Designing a minibinder for a polymerase nucleotidyl transferase domain-containing protein

The target is a polymerase nucleotidyl transferase domain-containing protein from Alphaproteobacteria.

Target sequence: MTKLDPSALHILPRHLKMVKELLQRHLPDAEVWAYGSRVTGKGHEASDLDLVVRNPENLRVEIPGVAALKEAFAESDLPIQVDVVEWARIPESFHHNIEKKYVVVQDVDGRDLLAS

Starting binder sequence: PEELFLRMREYGPRAREAAREIGRRFGLSDQDIEIAELLLKRLGDRKMSFSEAAAVWPELSPALRRALERFFN

The two are predicted to dock like this:
């Protein structure tokens, strides 16, 4: 497993801020990872942003609100397509593939307890 | 077989479109459509090897496996 530094995610800071705001609004209790071409690959400005949503209390349990989140991304001013999958809904072998390289975009442990 | 994964990889740039078409044609669940898109995308961007795809294959639903075989063969 390789958890990469947040700087490895190739995305404009303005777009990342919009993504984080929607994630916090719709899924405040989820851990969210970015993976795919924007993470240490040769992603480009038109590449999809690939996100996986994880329930930190139980990785086999879905988090409510993902459908509303997907709609919020589609309705936003983001000029990139955001693909969202749920960790609990995909086969275990996909977990191993995603774990090879990822960036944490939203982490509920310690973040809500720490002052910025 | 490897030939199936080669054909699937060719659809990687249009993974979402292909997965939705397969789902419509073969009556797949929303979950199976999402899994199909993920598989096509990871194969197409070369982030999943054919041996990794072979490891995923038995974990797919029977309906999804049949749909992929029919669409790409």
């Amino acid at each position: 497993m390789t958890k990469l530094d947040p700087s490895a995610l190739h995305i404009l800071p303005r777009h990342l801020k919009m993504v984080k705001e929607l994630l916090q609004r719709h899924l405040p209790d989820a851990e969210v990872w970015a993976y795919g071409s924007r993470v240490t690959g040769k992603g480009h400005e038109a590449s999809d942003l690939d996100l996986v949503v994880r329930n930190p209390e139980n990785l086999r349990v879905e988090i409510p609100g993902v459908a509303a989140l997907k709609e919020a991304f589609a309705e936003s001013d983001l000029p990139i397509q955001v693909d969202v999958v749920e960790w609990a809904r995909i086969p275990e072998s996909f977990h191993h593939n995603i774990e090879k390289k990822y960036v944490v975009v939203q982490d509920v442990d310690g973040r809500d307890l720490l002052a910025s | 077989p490897e030939e199936l994964f080669l054909r699937m990889r060719e659809y990687g740039p249009r993974a979402r479109e292909a997965a939705r078409e397969i789902g419509r044609r073969f009556g797949l669940s929303d979950q199976d459509i999402e899994i199909a898109e993920l598989l096509l995308k990871r194969l197409g961007d070369r982030k999943m090897s054919f041996s990794e795809a072979a490891a995923v294959w038995p974990e797919l639903s029977p309906a999804l496996r049949r749909a992929l075989e029919r669409f790409f063969n």

Every structure and outcome here reflects a computed view of the interface, not a laboratory measurement.

1. In which direction does E52->M move binding to the target? Predicted binding deteriorates. In the starting binder, our working design, E52 on helix 4 forms a salt bridge with target K100. With methionine there, the binder cannot be placed confidently on the target. The likely cost is the negative charge that pairs with the lysine, and E52 stays.

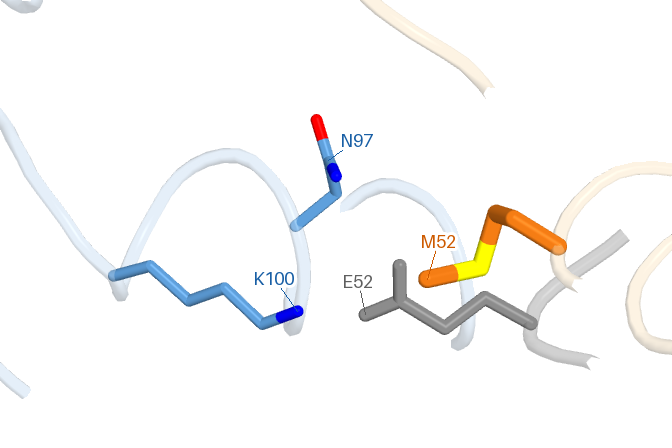
E52->M near target N97 and K100, with the old side chain gray, the new one orange and target residues blue. These views use one predicted model apiece and draw its polar contacts as dashes; the discussion ignores those that don't recur across predictions.

2. Does K41->Y make the association with the target less stable? Yes, the modelled association becomes less stable. K41, on binder helix 3, forms salt bridges with target D48, D50 and D83. Tyrosine offers this acidic cluster a bulky ring and no positive charge, which may explain why no reliable binding arrangement emerges. The working design keeps K41.

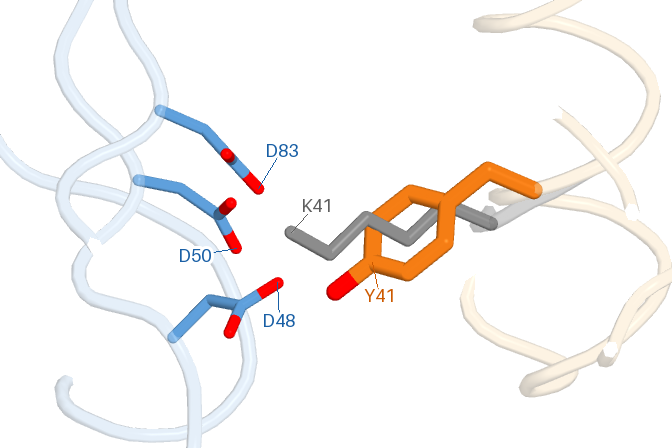
K41->Y beside target D48, D50 and D83.

3. Is binding stronger or weaker with E59->R? It is predicted to be weaker. E59, on binder helix 4, rests against target P91 and S93, hydrogen bonding to the backbone of E92 and S93 and to the S93 side chain. Arginine probably cannot replace glutamate as a hydrogen bond acceptor here. This design's position on the target is uncertain, and it is dropped.

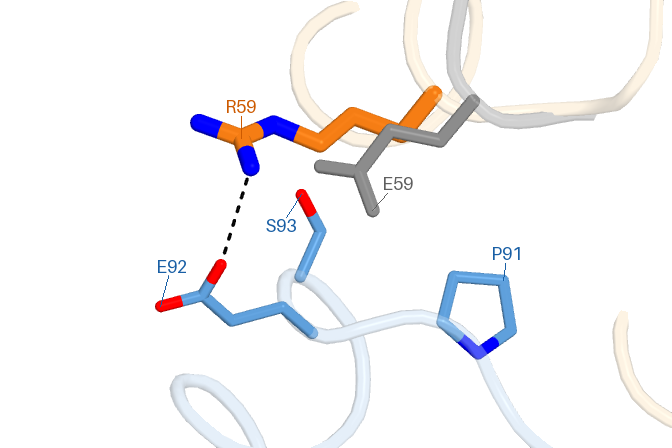
E59->R beside target P91, E92 and S93.

4. What does E52->V do to affinity? It lowers the predicted affinity. Valine is short, branched and uncharged, so it cannot reproduce the salt bridge to target K100, and it generally suits helices less well. As with methionine, there is no dependable picture of the new contacts, and the working design is unchanged.

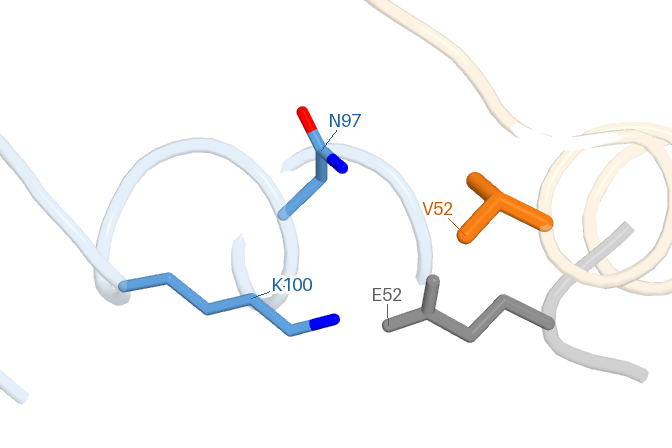
E52->V near target N97 and K100.

5. Which way does binding go with K41->G? It deteriorates in the prediction. Glycine removes the side chain that reaches target D48, D50 and D83, and it may also loosen binder helix 3. Both a large and a tiny neutral replacement leave the complex poorly defined, suggesting that the lysine's charge is what matters. K41 stays.

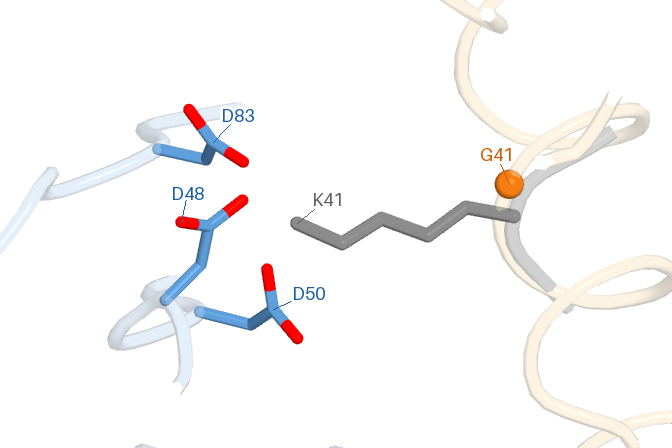
K41->G beside target D48, D50 and D83.

6. Does E52->R destabilize the association? Yes, the computed association is less stable. Arginine puts a positive charge where glutamate pairs with target K100. Repulsion is plausible, although the binder's placement is too uncertain to show it. Methionine, valine and arginine all give up the negative charge, and the working design retains E52.

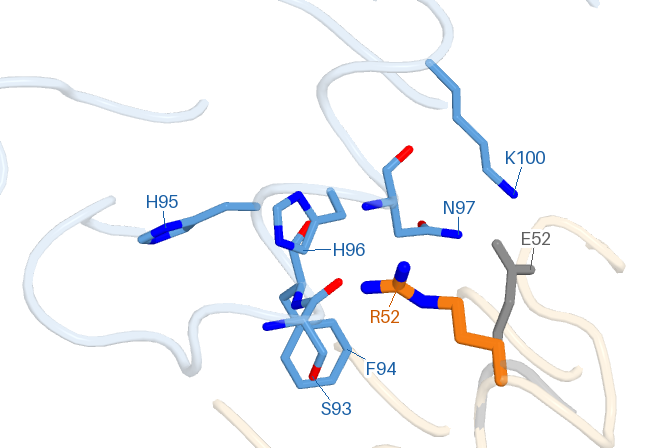
E52->R, laid onto the working design's pose, near target S93, F94, N97 and K100.

7. Do R16->E and E34->D together make binding stronger or weaker? Weaker, according to the prediction. R16 on binder helix 2 forms a salt bridge with target D83, while E34 on helix 3 pairs with target K70 and R89. One substitution reverses a charge and the other shortens an acid's reach. Either could be responsible, and no trustworthy complex is available to inspect. Neither is kept.

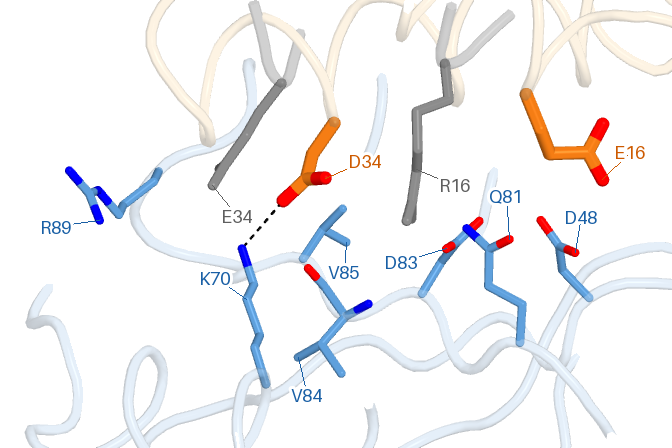
R16->E and E34->D among target D48, K70, Q81, D83 and R89.

8. How does L39->W affect affinity? It lowers the computed affinity. L39, on binder helix 3, lies against target F94. Tryptophan is also hydrophobic but much larger, so it may crowd this contact. That remains an inference because the design finds no convincing fit on the target. L39 stays.

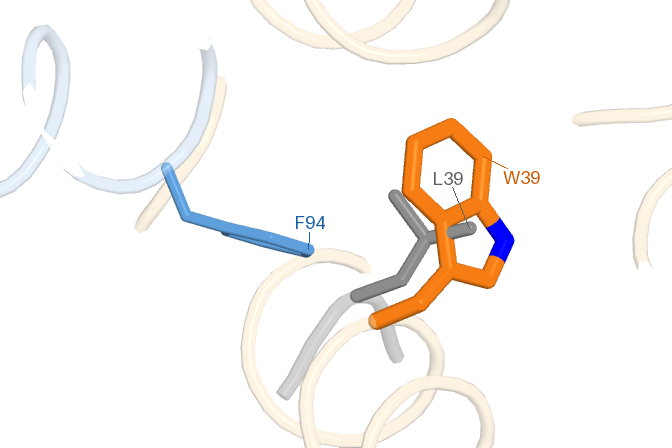
L39->W beside target F94.

9. In which direction do L38->F and E52->D shift binding? Modelled binding deteriorates. L38 on binder helix 3 nestles against target I90 and F94, and binder E52 pairs with target K100. The new contacts cannot be read reliably. Phenylalanine may be too bulky, or aspartate too short despite keeping the charge, but this design cannot separate those possibilities. Both substitutions are discarded.

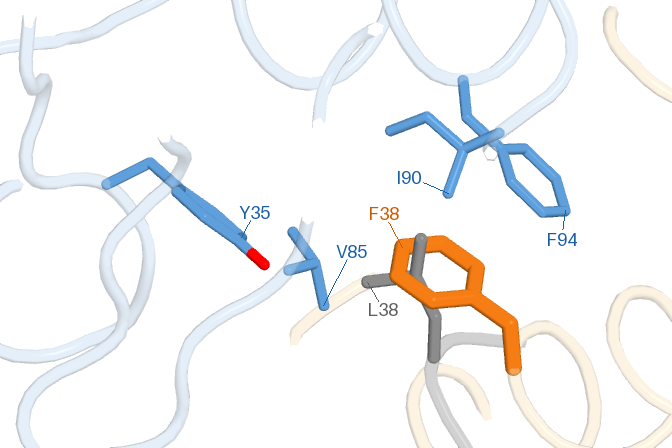
L38->F among target Y35, V85, I90 and F94.

10. Do E37->R and L38->I make the association less stable? Yes, predicted stability falls. On binder helix 3, E37 sits close to the like-charged target D83, while L38 contacts target I90 and F94. Arginine looks complementary to that acid and isoleucine looks conservative, yet the binder has no well-defined placement. Arginine's bulk or isoleucine's branching might interfere, but the contacts do not settle the cause. Neither substitution is carried forward.

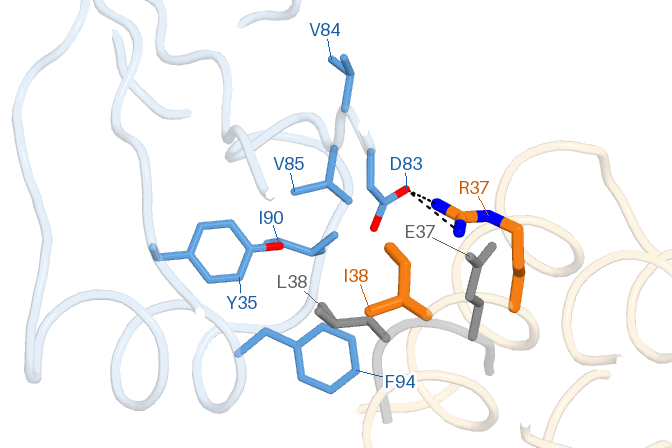
E37->R and L38->I near target Y35, D83, I90 and F94.

11. Is binding stronger or weaker with Q31->A? Neither, as predicted binding is about equal. Q31 on binder helix 3 hydrogen bonds to the backbone of target R89, whereas alanine only grazes that residue. The bond therefore seems to contribute little. With nothing gained, the working design remains the starting sequence.

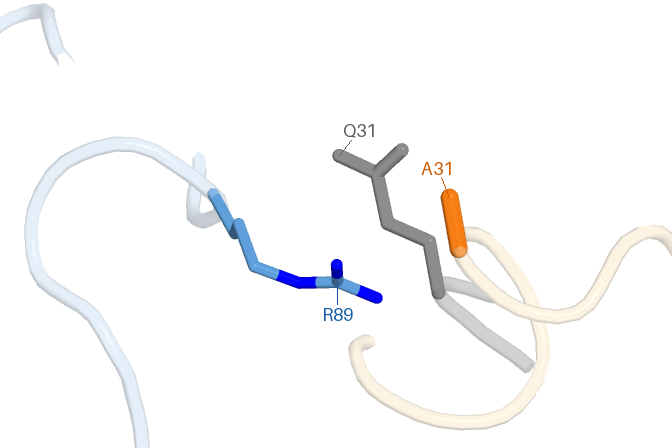
Q31->A beside target R89.

12. What does E59->L do to affinity? It lowers the expected affinity. Leucine could in principle lie against target P91, but its side chain cannot make glutamate's hydrogen bonds to target E92 and S93. Like arginine, it leaves the bound arrangement in doubt, which suggests that those bonds matter. E59 stays.

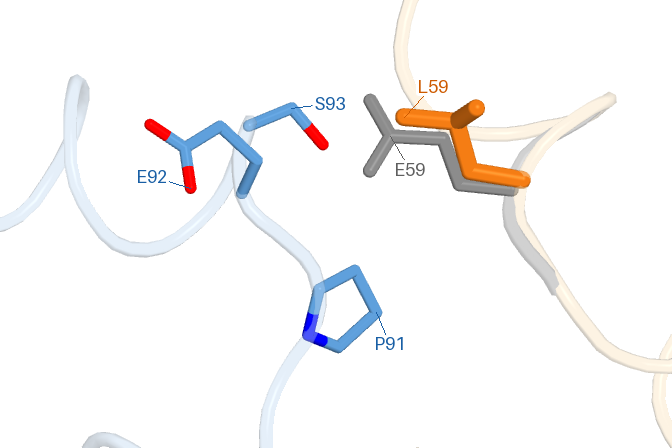
E59->L, laid onto the working design's pose, beside target P91, E92 and S93.

13. Which way does binding move with Q31->K and E37->Q? Predicted binding improves. Binder K31 rests against target R89 in place of the earlier backbone hydrogen bond. Binder Q37 hydrogen bonds to target D83, where E37 puts one acid beside another, and binder R16 gains a salt bridge with target D48. Relief of repulsion by a neutral side chain is a plausible explanation, though neither substitution is tested alone. Both enter the working design.

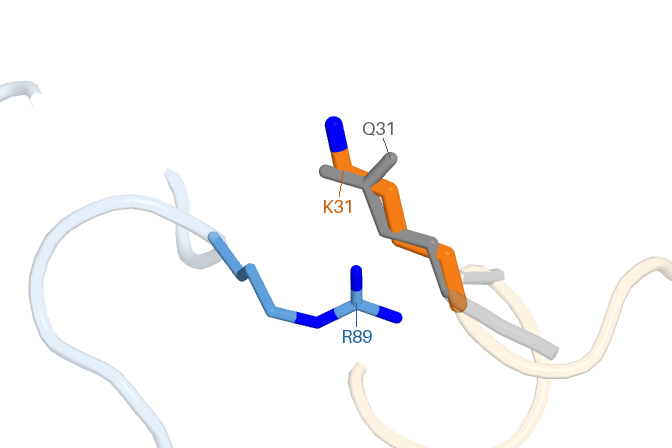
Q31->K beside target R89.

14. Does V56->H make the association less stable? Yes, the modelled association is far less stable than that of the new working design. V56, on binder helix 4, sits against target S93 and F94. Histidine is larger and more polar and may not fit there, although the resulting complex is too uncertain to confirm a clash. The substitution is dropped.

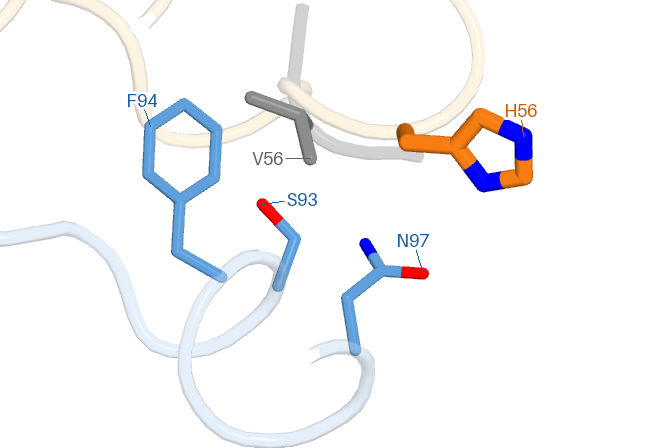
V56->H near target S93, F94 and N97.

15. Does K47->D give stronger or weaker binding? Far stronger, in the prediction. K47, in the binder loop between helices 3 and 4, lies near the equally positive target K42. Aspartate forms a salt bridge with that lysine while preserving the contact with target T40 and the backbone hydrogen bond to target N97. The backbones of binder D45 and R46 also gain hydrogen bonds to target K42. Turning repulsion into attraction probably lets the loop settle against the target. D47 joins the working design.

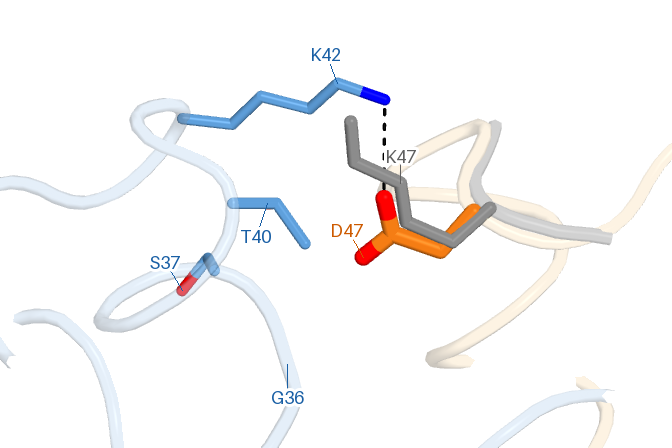
K47->D near target G36, S37, T40 and K42.

16. What does V56->A do to affinity? It raises the predicted affinity. Valine presses against target S93 and F94, while alanine only brushes them. Binder E59 also loses its hydrogen bond to the backbone of target E92 and now lies near that residue's negative charge. These contacts do not explain the gain, though the histidine result fits the idea that space here is limited. A56 is kept.

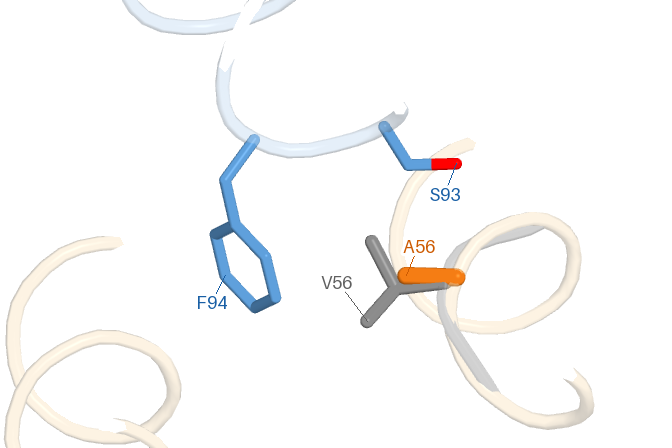
V56->A beside target S93 and F94.

The best design overall combines Q31->K, E37->Q, K47->D and V56->A. It is predicted to bind far better than the starting binder, with a confidently modelled interface.

Final binder sequence: PEELFLRMREYGPRAREAAREIGRRFGLSDKDIEIAQLLLKRLGDRDMSFSEAAAAWPELSPALRRALERFFN

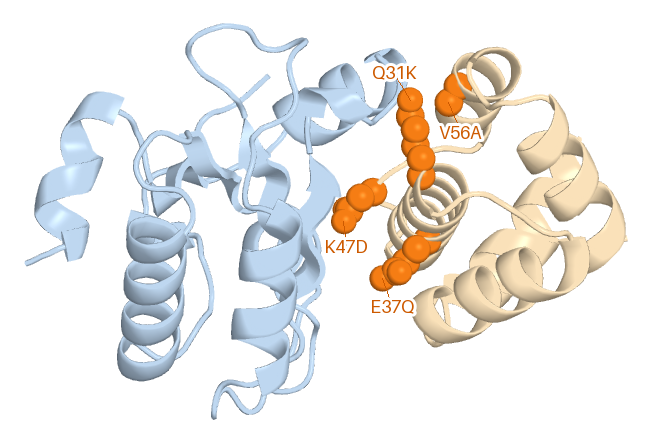
The whole final complex, with the target pale blue, the binder pale orange and side chains that differ from the start as orange spheres.

The predictions favor a binder that matches the target's charges patch by patch. That means lysine at binder position 41 for the acidic cluster of target D48, D50 and D83, glutamate at 52 for target K100, and aspartate at 47 for target K42. Glutamate at 59 supplies hydrogen bonds to target S93. Binder R16 and a neutral, polar Q37 also face the acidic cluster, and binder E34 pairs with target K70 and R89, though these positions are only tested in paired substitutions.

Around target F94, the modelled interface rests on the medium-sized hydrophobic side chains of binder I35, L38, L39 and M48, with a small alanine favored at 56. Binder R42 adds contacts with target Y35 and N97, although it, I35 and M48 are never varied. Position 31 appears tolerant. The predictions argue against removing or reversing the charges at 41, 52 and 59, placing like charges face to face at target K42 and probably D83, and putting bulky rings beside target F94.